User: Which surface does this antibody Fv cover on its target, a heavy-metal-associated domain-containing protein from Gammaproteobacteria?

Target: MLTLKITDMTCNHCFGLINRAIKELDADAVVTADLTSRSINVQSSQSQDEILDALEEIGYPAKPESTCCSVDRSSKSQNTAN

Starting design: VH: QVQLQESGPGLVKPSETLSLTCTVSGGSKRESSRRKGWIRQPPGKGLEWIGSIYGRRSTNYNPSLKSRVTISVDTSKNQFSLKMNSMTAADTAVYYCARGQKQKPPPPGGLYSKTFGYWGQGTLVTVSS VL: QSALTQPPSVSGAPGQRVAISCTGSSANIGAGYAVHWYQQLPRTAPKLLIYGSSNRSSGVPDRFSGSQSGTSASLVITGLQPEDEADYFCQSEDSIERVLVFGTGTKVTVL

Computed backbone of the complex, before any changes:
Amino acid sequence: MLTLKITDMTCNHCFGLINRAIKELDADAVVTADLTSRSINVQSSQSQDEILDALEEIGYPAKPESTCCSVDRSSKSQNTAN
Amino acid sequence: QVQLQESGPGLVKPSETLSLTCTVSGGSKRESSRRKGWIRQPPGKGLEWIGSIYGRRSTNYNPSLKSRVTISVDTSKNQFSLKMNSMTAADTAVYYCARGQKQKPPPPGGLYSKTFGYWGQGTLVTVSS
Amino acid sequence: QSALTQPPSVSGAPGQRVAISCTGSSANIGAGYAVHWYQQLPRTAPKLLIYGSSNRSSGVPDRFSGSQSGTSASLVITGLQPEDEADYFCQSEDSIERVLVFGTGTKVTVL
């Protein structure tokens, strides 16, 4: 179970696109969303990095949410090679 | 910068198997998980999508070619490959490898459509006796 | 599978405006699938010019613009330059069998 924060997921249409992208990567994935917290839960055999890359490709960058030891609160996206 | 280079034979006999390899240099940390694809262009004609591989295993192929096409990835070499069986003269074309790029979300009510932001220079494959 | 239809050629003098249409169907552009545009200079690989119907790729001049409406998309080049002489292809996705579909291509000639 992977929990991801997706700040740009503001509506069910956004989640529809996110779900489609993940299901394209893994047809057996189970994805549920909470639009209030703008987070998703993903059950998949694909790695976290593959899920994150899939979402970044469609313009919905995501961050892991459940890491208790994360201290970085000001990271900025800076690499546009992809 | 991401760069792609096709390699493989320029001449294939009818009924034989084409095997092409694309080498990716300058790729991201997780290059193996980026969308990769093959596109061909018969001389003087338009572009035809052959297929794509996403991540390590998720493949999708042009239905008209699907029965004879296999796309695979070799992550240890930063390479991905195309195999196409049963070649005929109609398969003579320039073959391009390509790789996806990040997009912005589609407009409201719109749908995401796959694109390729990085292309190899292409390699001509001629099918002839 | 149906290709997206483009005019075979368009032409204009330097500084003029040219437009290239890309006509699809309800199964692709009409279903809301985004349209991309590629520029192909002579004897070179295609280069992604416009993605997501209207977003310019890095380094693409703002004289290039794209739009999408109904079952069609359009690429517009204003202030036409000699280096814009190339083939231009639109591309989208078809909901039928999830095929990536290319347009038939348009040769832009600068007079």
């Amino acid at each position: 179970m992977l929990t991801l924060k997706i700040t740009d997921m503001t509506c069910n249409h956004c989640f529809g696109l996110i779900n489609r992208a993940i299901k394209e990567l893994d047809a057996d994935a189970v994805v549920t969303a909470d639009l209030t917290s703008r987070s998703i839960n993903v059950q998949s055999s694909q790695s976290q990095d593959e899920i994150l890359d899939a979402l970044e490709e469609i313009g919905y960058p995501a961050k892991p949410e459940s890491t208790c030891c994360s201290v970085d609160r000001s990271s900025k996206s800076q690499n546009t090679a992809n | 910068q991401v760069q792609l280079q096709e390699s493989g034979p320029g001449l294939v006999k009818p009924s034989e198997t084409l095997s092409l390899t694309c080498t990716v240099s300058g790729g991201s940390k997780r290059e193996s998980s980026r969308r990769k694809g093959w596109i061909r262009q018969p001389p003087g004609k338009g572009l035809e999508w052959i297929g794509s591989i996403y991540g390590r295993r998720s493949t999708n192929y042009n239905p008209s070619l699907k029965s004879r096409v296999t796309i695979s990835v070799d992550t240890s070499k930063n390479q991905f490959s195309l195999k196409m069986n049963s070649m005929t003269a109609a398969d003579t074309a320039v073959y391009y490898c390509a790789r996806g790029q990040k997009q912005k979300p589609p407009p409201p009510g719109g749908l995401y459509s796959k694109t390729f932001g990085y292309w190899g220079q292409g390699t001509l494959v001629t099918v002839s006796s | 599978q149906s290709a997206l239809t483009q005019p075979p050629s368009v032409s204009g003098a330097p500084g003029q405006r040219v437009a290239i249409s890309c006509t699809g169907s309800s199964a692709n552009i009409g279903a809301g699938y985004a349209v991309h545009w590629y520029q192909q200079l002579p004897r070179t690989a295609p280069k992604l010019l416009i993605y997501g119907s209207s977003n310019r790729s890095s380094g693409v001049p703002d004289r290039f613009s794209g739009s999408q409406s109904g079952t069609s998309a359009s690429l517009v080049i204003t202030g036409l330059q000699p280096e814009d002489e190339a083939d231009y292809f639109c591309q989208s996705e078809d909901s039928i069998e999830r095929v990536l579909v290319f347009g038939t291509g348009t040769k832009v000639t600068v007079l």

Reply: It covers a largely acidic helical face, including E24, D53, E56 and E57, along with hydrophobic L17 and L25 and the loop at G59 and Y60. H: and L: mark the antibody's heavy and light chains, numbered sequentially; unprefixed residues are the target's. All structures and binding effects here are computed and may be mistaken. Each round builds on the best design so far and is compared with it.

User: What happens with H:R34->I and H:P105->A?

Reply: The pair is predicted to be harmful and is dropped. In CDR-H1, isoleucine gives up arginine's salt bridge to D53. In CDR-H3, alanine keeps proline's contacts with G59 and Y60 and adds a backbone hydrogen bond, but H:Y112 loses E57. The lost polar contacts may outweigh that gain.

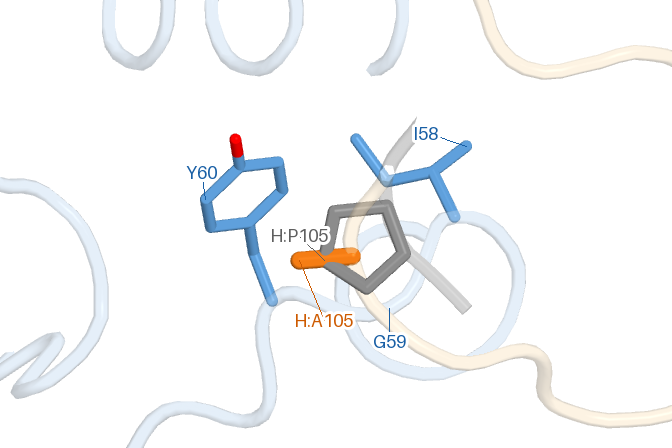
H:P105->A beside I58, G59 and Y60, with the old side chain gray, the new one orange and target residues blue. Only one of the repeated predictions is pictured each time, with dashes for its possible hydrogen bonds; the discussion ignores those that don't recur across predictions.

User: How about H:R30->K with H:Y112->K?

Reply: This variant is predicted to bind far worse, so the starting design stays. Arginine in CDR-H1 pairs with D53, and tyrosine in CDR-H3 touches E57 and I58. The lysine version cannot be placed reliably, suggesting that positive charge alone is insufficient.

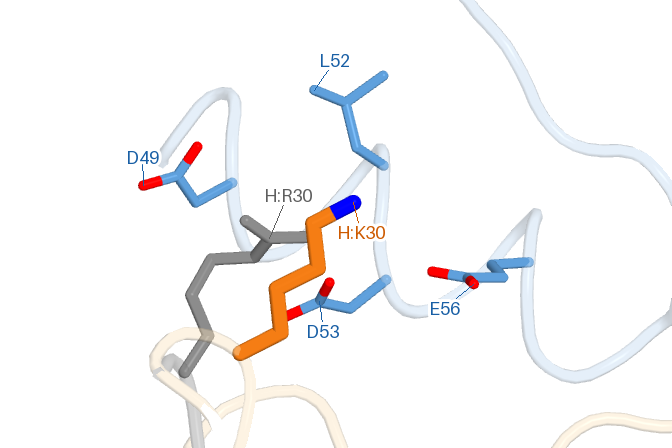
H:R30->K laid onto the earlier pose, near D49, D53 and E56.

User: And H:S33->A with H:Y112->P?

Reply: They come out far ahead in the prediction and are both kept. Alanine in CDR-H1 gives up serine's hydrogen bond to D53 and rests against D49 and E50. Proline keeps I58 but releases E57, with which H:Q103 gains contacts. A stiffer, better-seated CDR-H3 could be the reason, though neither change is tested alone.

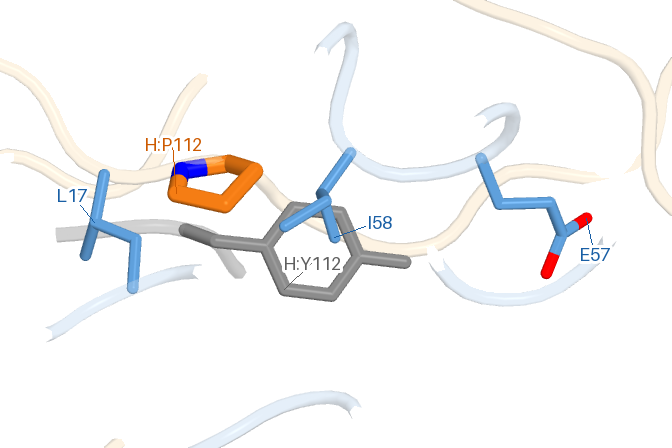
H:Y112->P near L17, E57 and I58.

User: What do H:R35->A and H:L111->Q do?

Reply: They are predicted to be very harmful and are discarded. Alanine replaces the CDR-H1 salt bridge to E57 with a backbone hydrogen bond. In CDR-H3, glutamine bonds to R20, which leucine only grazes. Leaving E57 without that positive partner plausibly costs more.

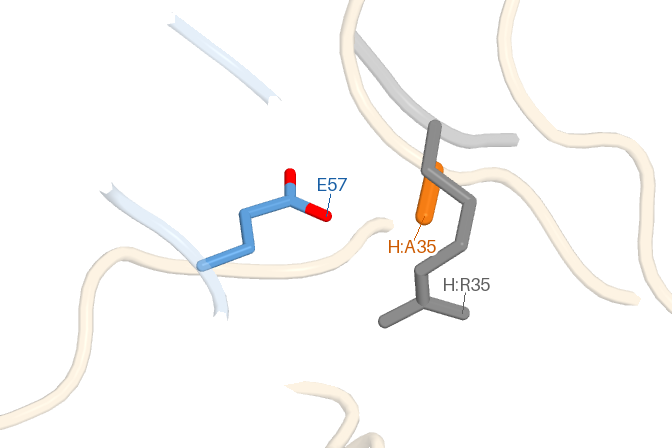
H:R35->A beside E57.

User: What about H:Y54->F and H:Q101->H?

Reply: The prediction puts them far behind, so neither stays. Phenylalanine in CDR-H2 retains tyrosine's contact with L25 and adds A54, while histidine in CDR-H3 skims E57 much as glutamine does. These contacts do not explain the drop.

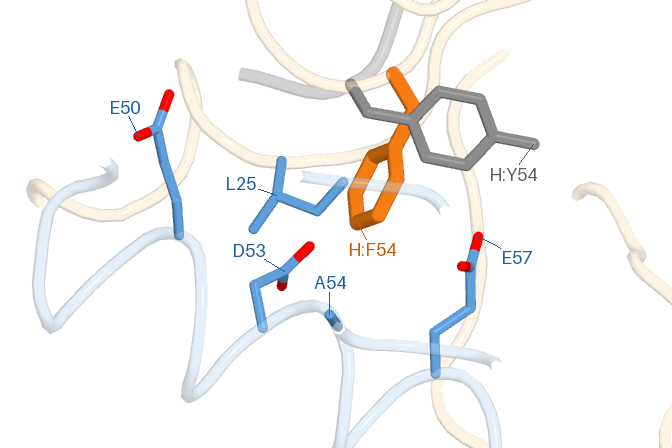
H:Y54->F near L25, A54 and E57.

User: How do H:R56->T and H:L111->D fare?

Reply: The variant is predicted to bind worse and is set aside. Threonine loses a faint CDR-H2 contact with E50, and aspartate brushes H13 and L17 where leucine brushes L17 and R20. The pose shifts and H:R30 loses its salt bridge to E56, which may matter more.

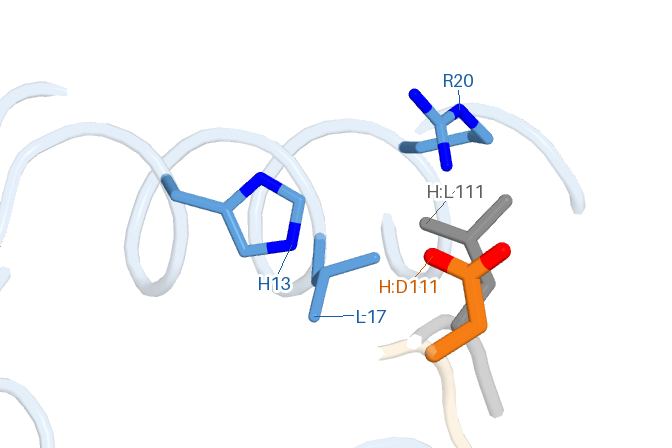
H:L111->D near H13, L17 and R20.

User: Suppose the changes are H:R30->P and H:A33->K?

Reply: They come out behind in the prediction and are dropped. Proline forfeits arginine's packing against D49 and L52 and its bridge to E56. Lysine keeps D49 but loses E50 and forms no salt bridge, so it seems to offer little compensation.

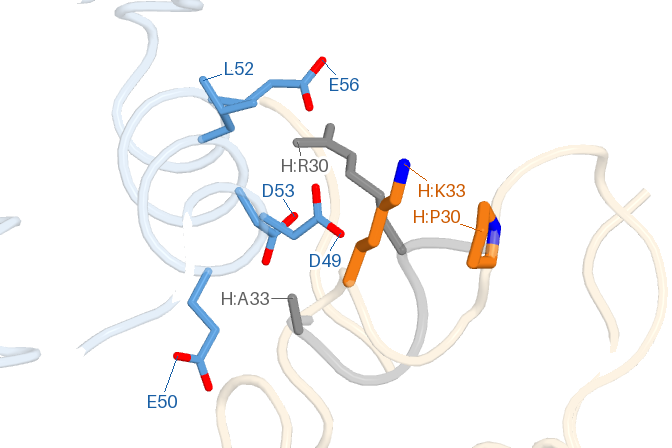
H:R30->P and H:A33->K near D49, E50, L52 and E56.

User: What about H:Y54->Q, H:R56->G and H:P105->K?

Reply: Together they are predicted to be helpful, and all carry forward. Glutamine keeps L25 and adds a hydrogen bond to E57, while glycine sheds only the faint E50 contact. Lysine retains G59 and Y60 and reaches acidic D8, and H:R57 gains a hydrogen bond to S45. Any of these additions could contribute.

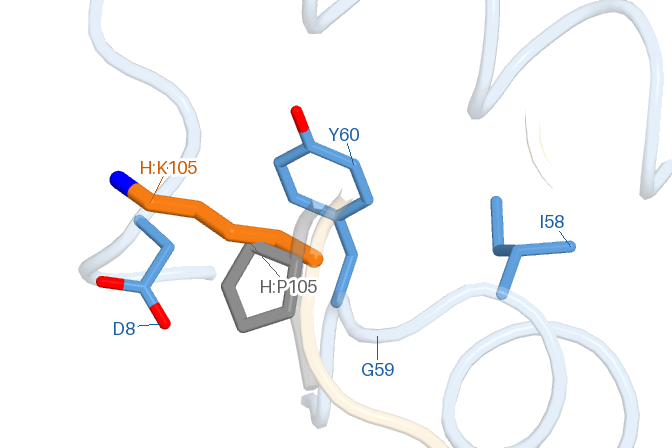
H:P105->K near D8, G59 and Y60.

User: And H:K102->M with H:Y118->H?

Reply: This design is predicted to bind better and becomes the best design so far. In CDR-H3, lysine hardly meets E56, whereas methionine lies against E56 and E57, perhaps fitting their aliphatic stems. That comes despite H:R34 losing its salt bridges. Position H:118 makes no lasting target contact with either residue, leaving its share unclear.

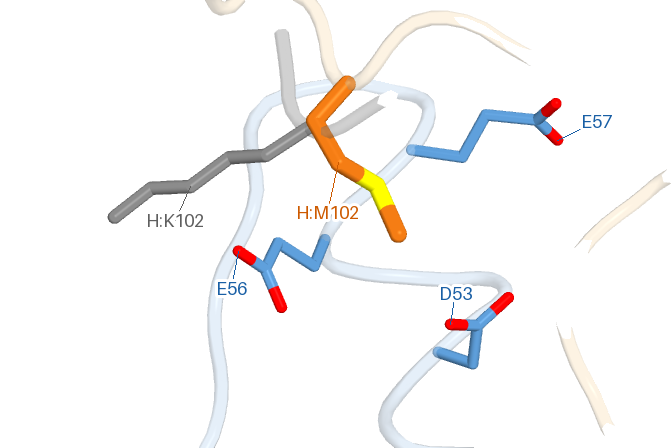
H:K102->M near D53, E56 and E57.

User: What follows from H:Q54->P, H:P112->L and L:Y33->L?

Reply: They are predicted to be very harmful and are not kept. The original residues touch L25 and E57, L17 and I58, and R20, respectively. Proline and leucine side chains cannot supply the hydrogen bonds to E57 from CDR-H2 and to R20 from CDR-L1, but no dependable pose emerges to show the cause.

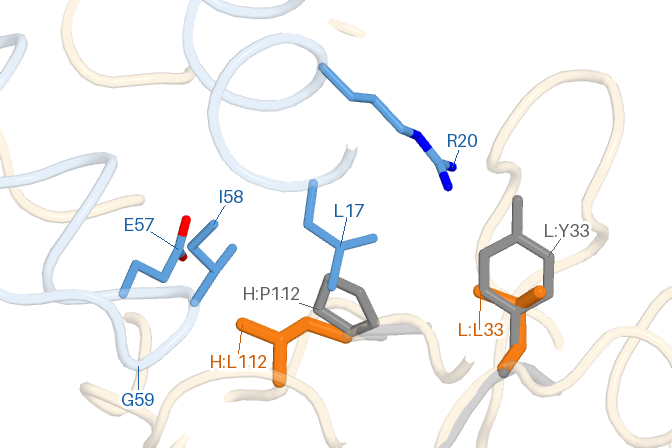
H:P112->L and L:Y33->L laid onto the earlier pose, near L17, R20 and I58.

User: How about H:R30->D, H:A33->K and H:M102->N?

Reply: The trio lands far behind in the prediction and is discarded. Aspartate loses the E56 salt bridge and puts negative charge beside D49, a likely repulsion. Lysine keeps E50 but loses D53. Asparagine preserves methionine's contacts and adds a hydrogen bond to E56, without rescuing the design.

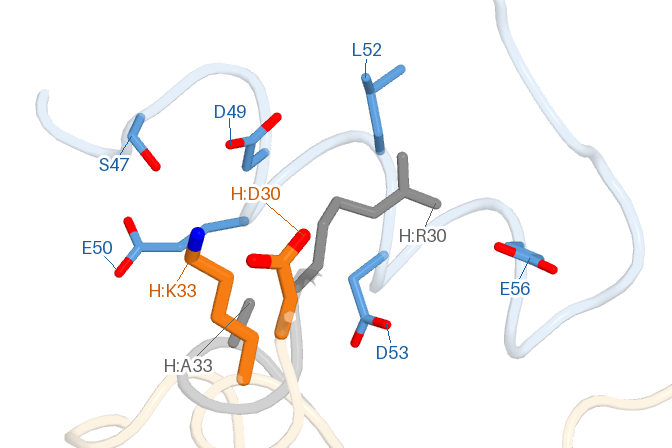
H:R30->D and H:A33->K near D49, E50, D53 and E56.

User: What do H:A33->S and H:K105->P do?

Reply: Restoring these starting residues is predicted to be harmful, so the best design so far stands. Serine touches E50 and D53 just as alanine does. Proline holds G59 and Y60 but loses the salt bridge to D8, a plausible cost, alongside weakened CDR-H2 contacts.

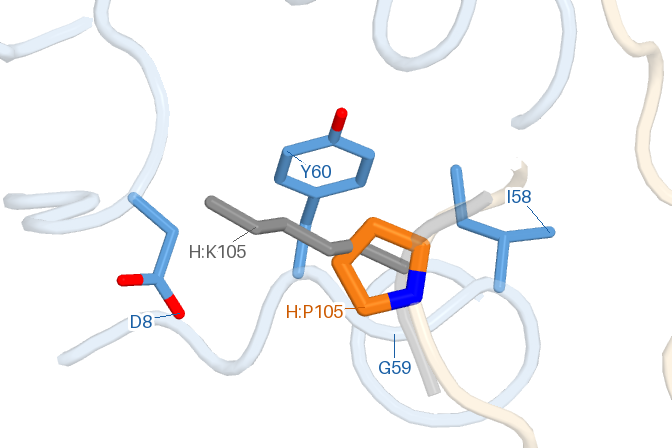
H:K105->P near D8, G59 and Y60.

User: And H:A33->T, H:L111->M and L:E93->N?

Reply: The variant is predicted to bind worse and is dropped. Threonine adds D49, methionine sits more firmly on L17 than leucine, and asparagine removes a CDR-L3 negative charge near E24. All look favorable, so apart from H:R57 losing S45, the contacts offer little explanation.

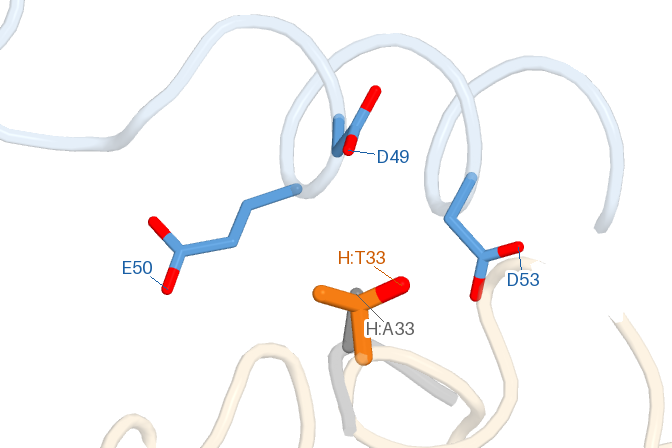
H:A33->T near D49, E50 and D53.

User: What about H:Q103->I with H:K105->H?

Reply: They come out far behind in the prediction, and neither is retained. Isoleucine touches G59, and the backbone hydrogen bond moves from E57 to E56. Histidine keeps just a hydrogen bond to D8, losing the salt bridge and the packing against G59 and Y60. H:P106 also leaves L17, suggesting an unseated CDR-H3.

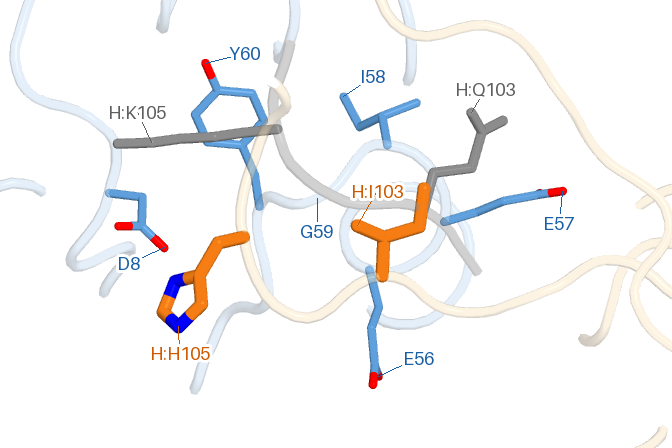
H:Q103->I and H:K105->H near D8, E56, E57, G59 and Y60.

User: How do H:R30->Y and H:P106->L fare?

Reply: This pair is predicted to bind much worse and is set aside. Tyrosine lacks arginine's charge for E56, and leucine replaces the rigid CDR-H3 proline that meets L17. Either could matter, but the pose is too uncertain to tell.

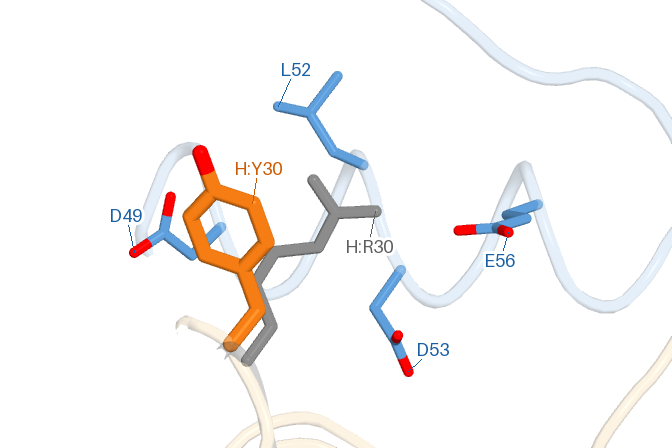
H:R30->Y laid onto the earlier pose, near D49, L52 and E56.

User: And H:A33->S, H:M102->K and H:K105->P?

Reply: These reversions are predicted to be harmful and are dropped. Serine gains a hydrogen bond to D53, and lysine trades methionine's E57 contact for a salt bridge to E56. But proline loses D8, and H:Q54 and H:R57 lose their hydrogen bonds, which may outweigh the gains.

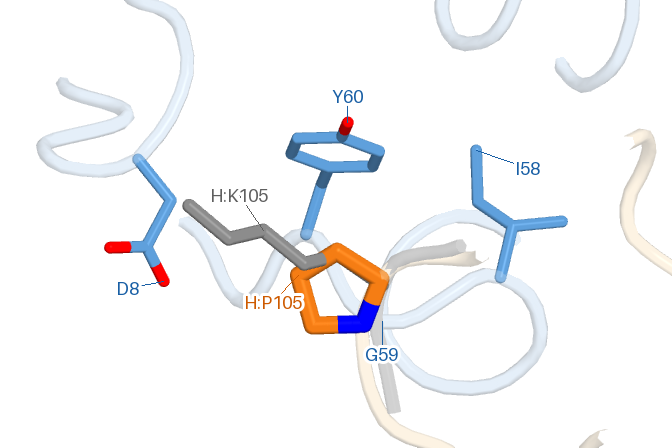
H:K105->P near D8, I58, G59 and Y60.

User: Which design is best overall, and what does this target want?

Reply: The best carries H:S33->A, H:Y54->Q, H:R56->G, H:K102->M, H:P105->K, H:Y112->P and H:Y118->H. It is predicted to bind far better than the start, with a confidently modelled interface.

Final design: VH: QVQLQESGPGLVKPSETLSLTCTVSGGSKRESARRKGWIRQPPGKGLEWIGSIQGGRSTNYNPSLKSRVTISVDTSKNQFSLKMNSMTAADTAVYYCARGQMQKKPPPGGLPSKTFGHWGQGTLVTVSS VL: QSALTQPPSVSGAPGQRVAISCTGSSANIGAGYAVHWYQQLPRTAPKLLIYGSSNRSSGVPDRFSGSQSGTSASLVITGLQPEDEADYFCQSEDSIERVLVFGTGTKVTVL

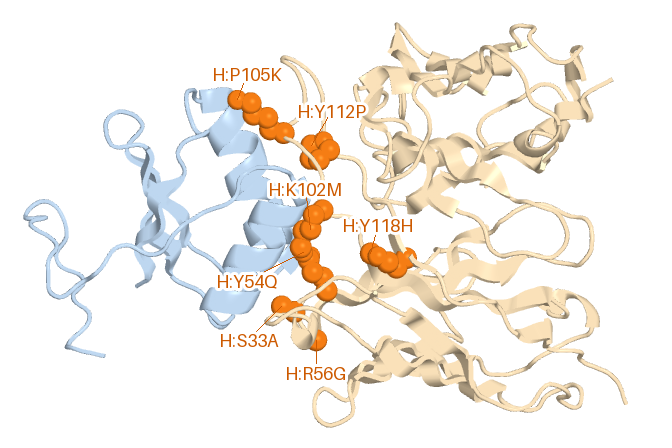
The final complex, target pale blue and binder pale orange, with side chains that differ from the start as orange spheres.

The predictions favor long, positive side chains that reach specific acids: H:R30 to E56, H:R35 to E57, H:K105 to D8 and H:K114 to E24. Between them, they favor a small alanine at H:33, a polar glutamine at H:54 spanning L25 and E57, and methionine at H:102 along E56 and E57. CDR-H3 appears best seated with H:Q103 bonding to the backbone of E57 and prolines at H:106 and H:112 against the hydrophobic patch of L17 and I58, while L:Y33 meets R20.

They argue against negative charge near D49, larger residues at H:33, replacing the arginines at H:30 and H:35, and adding lysines merely because the surface is acidic. Since every round combines changes, each single-position preference remains an inference.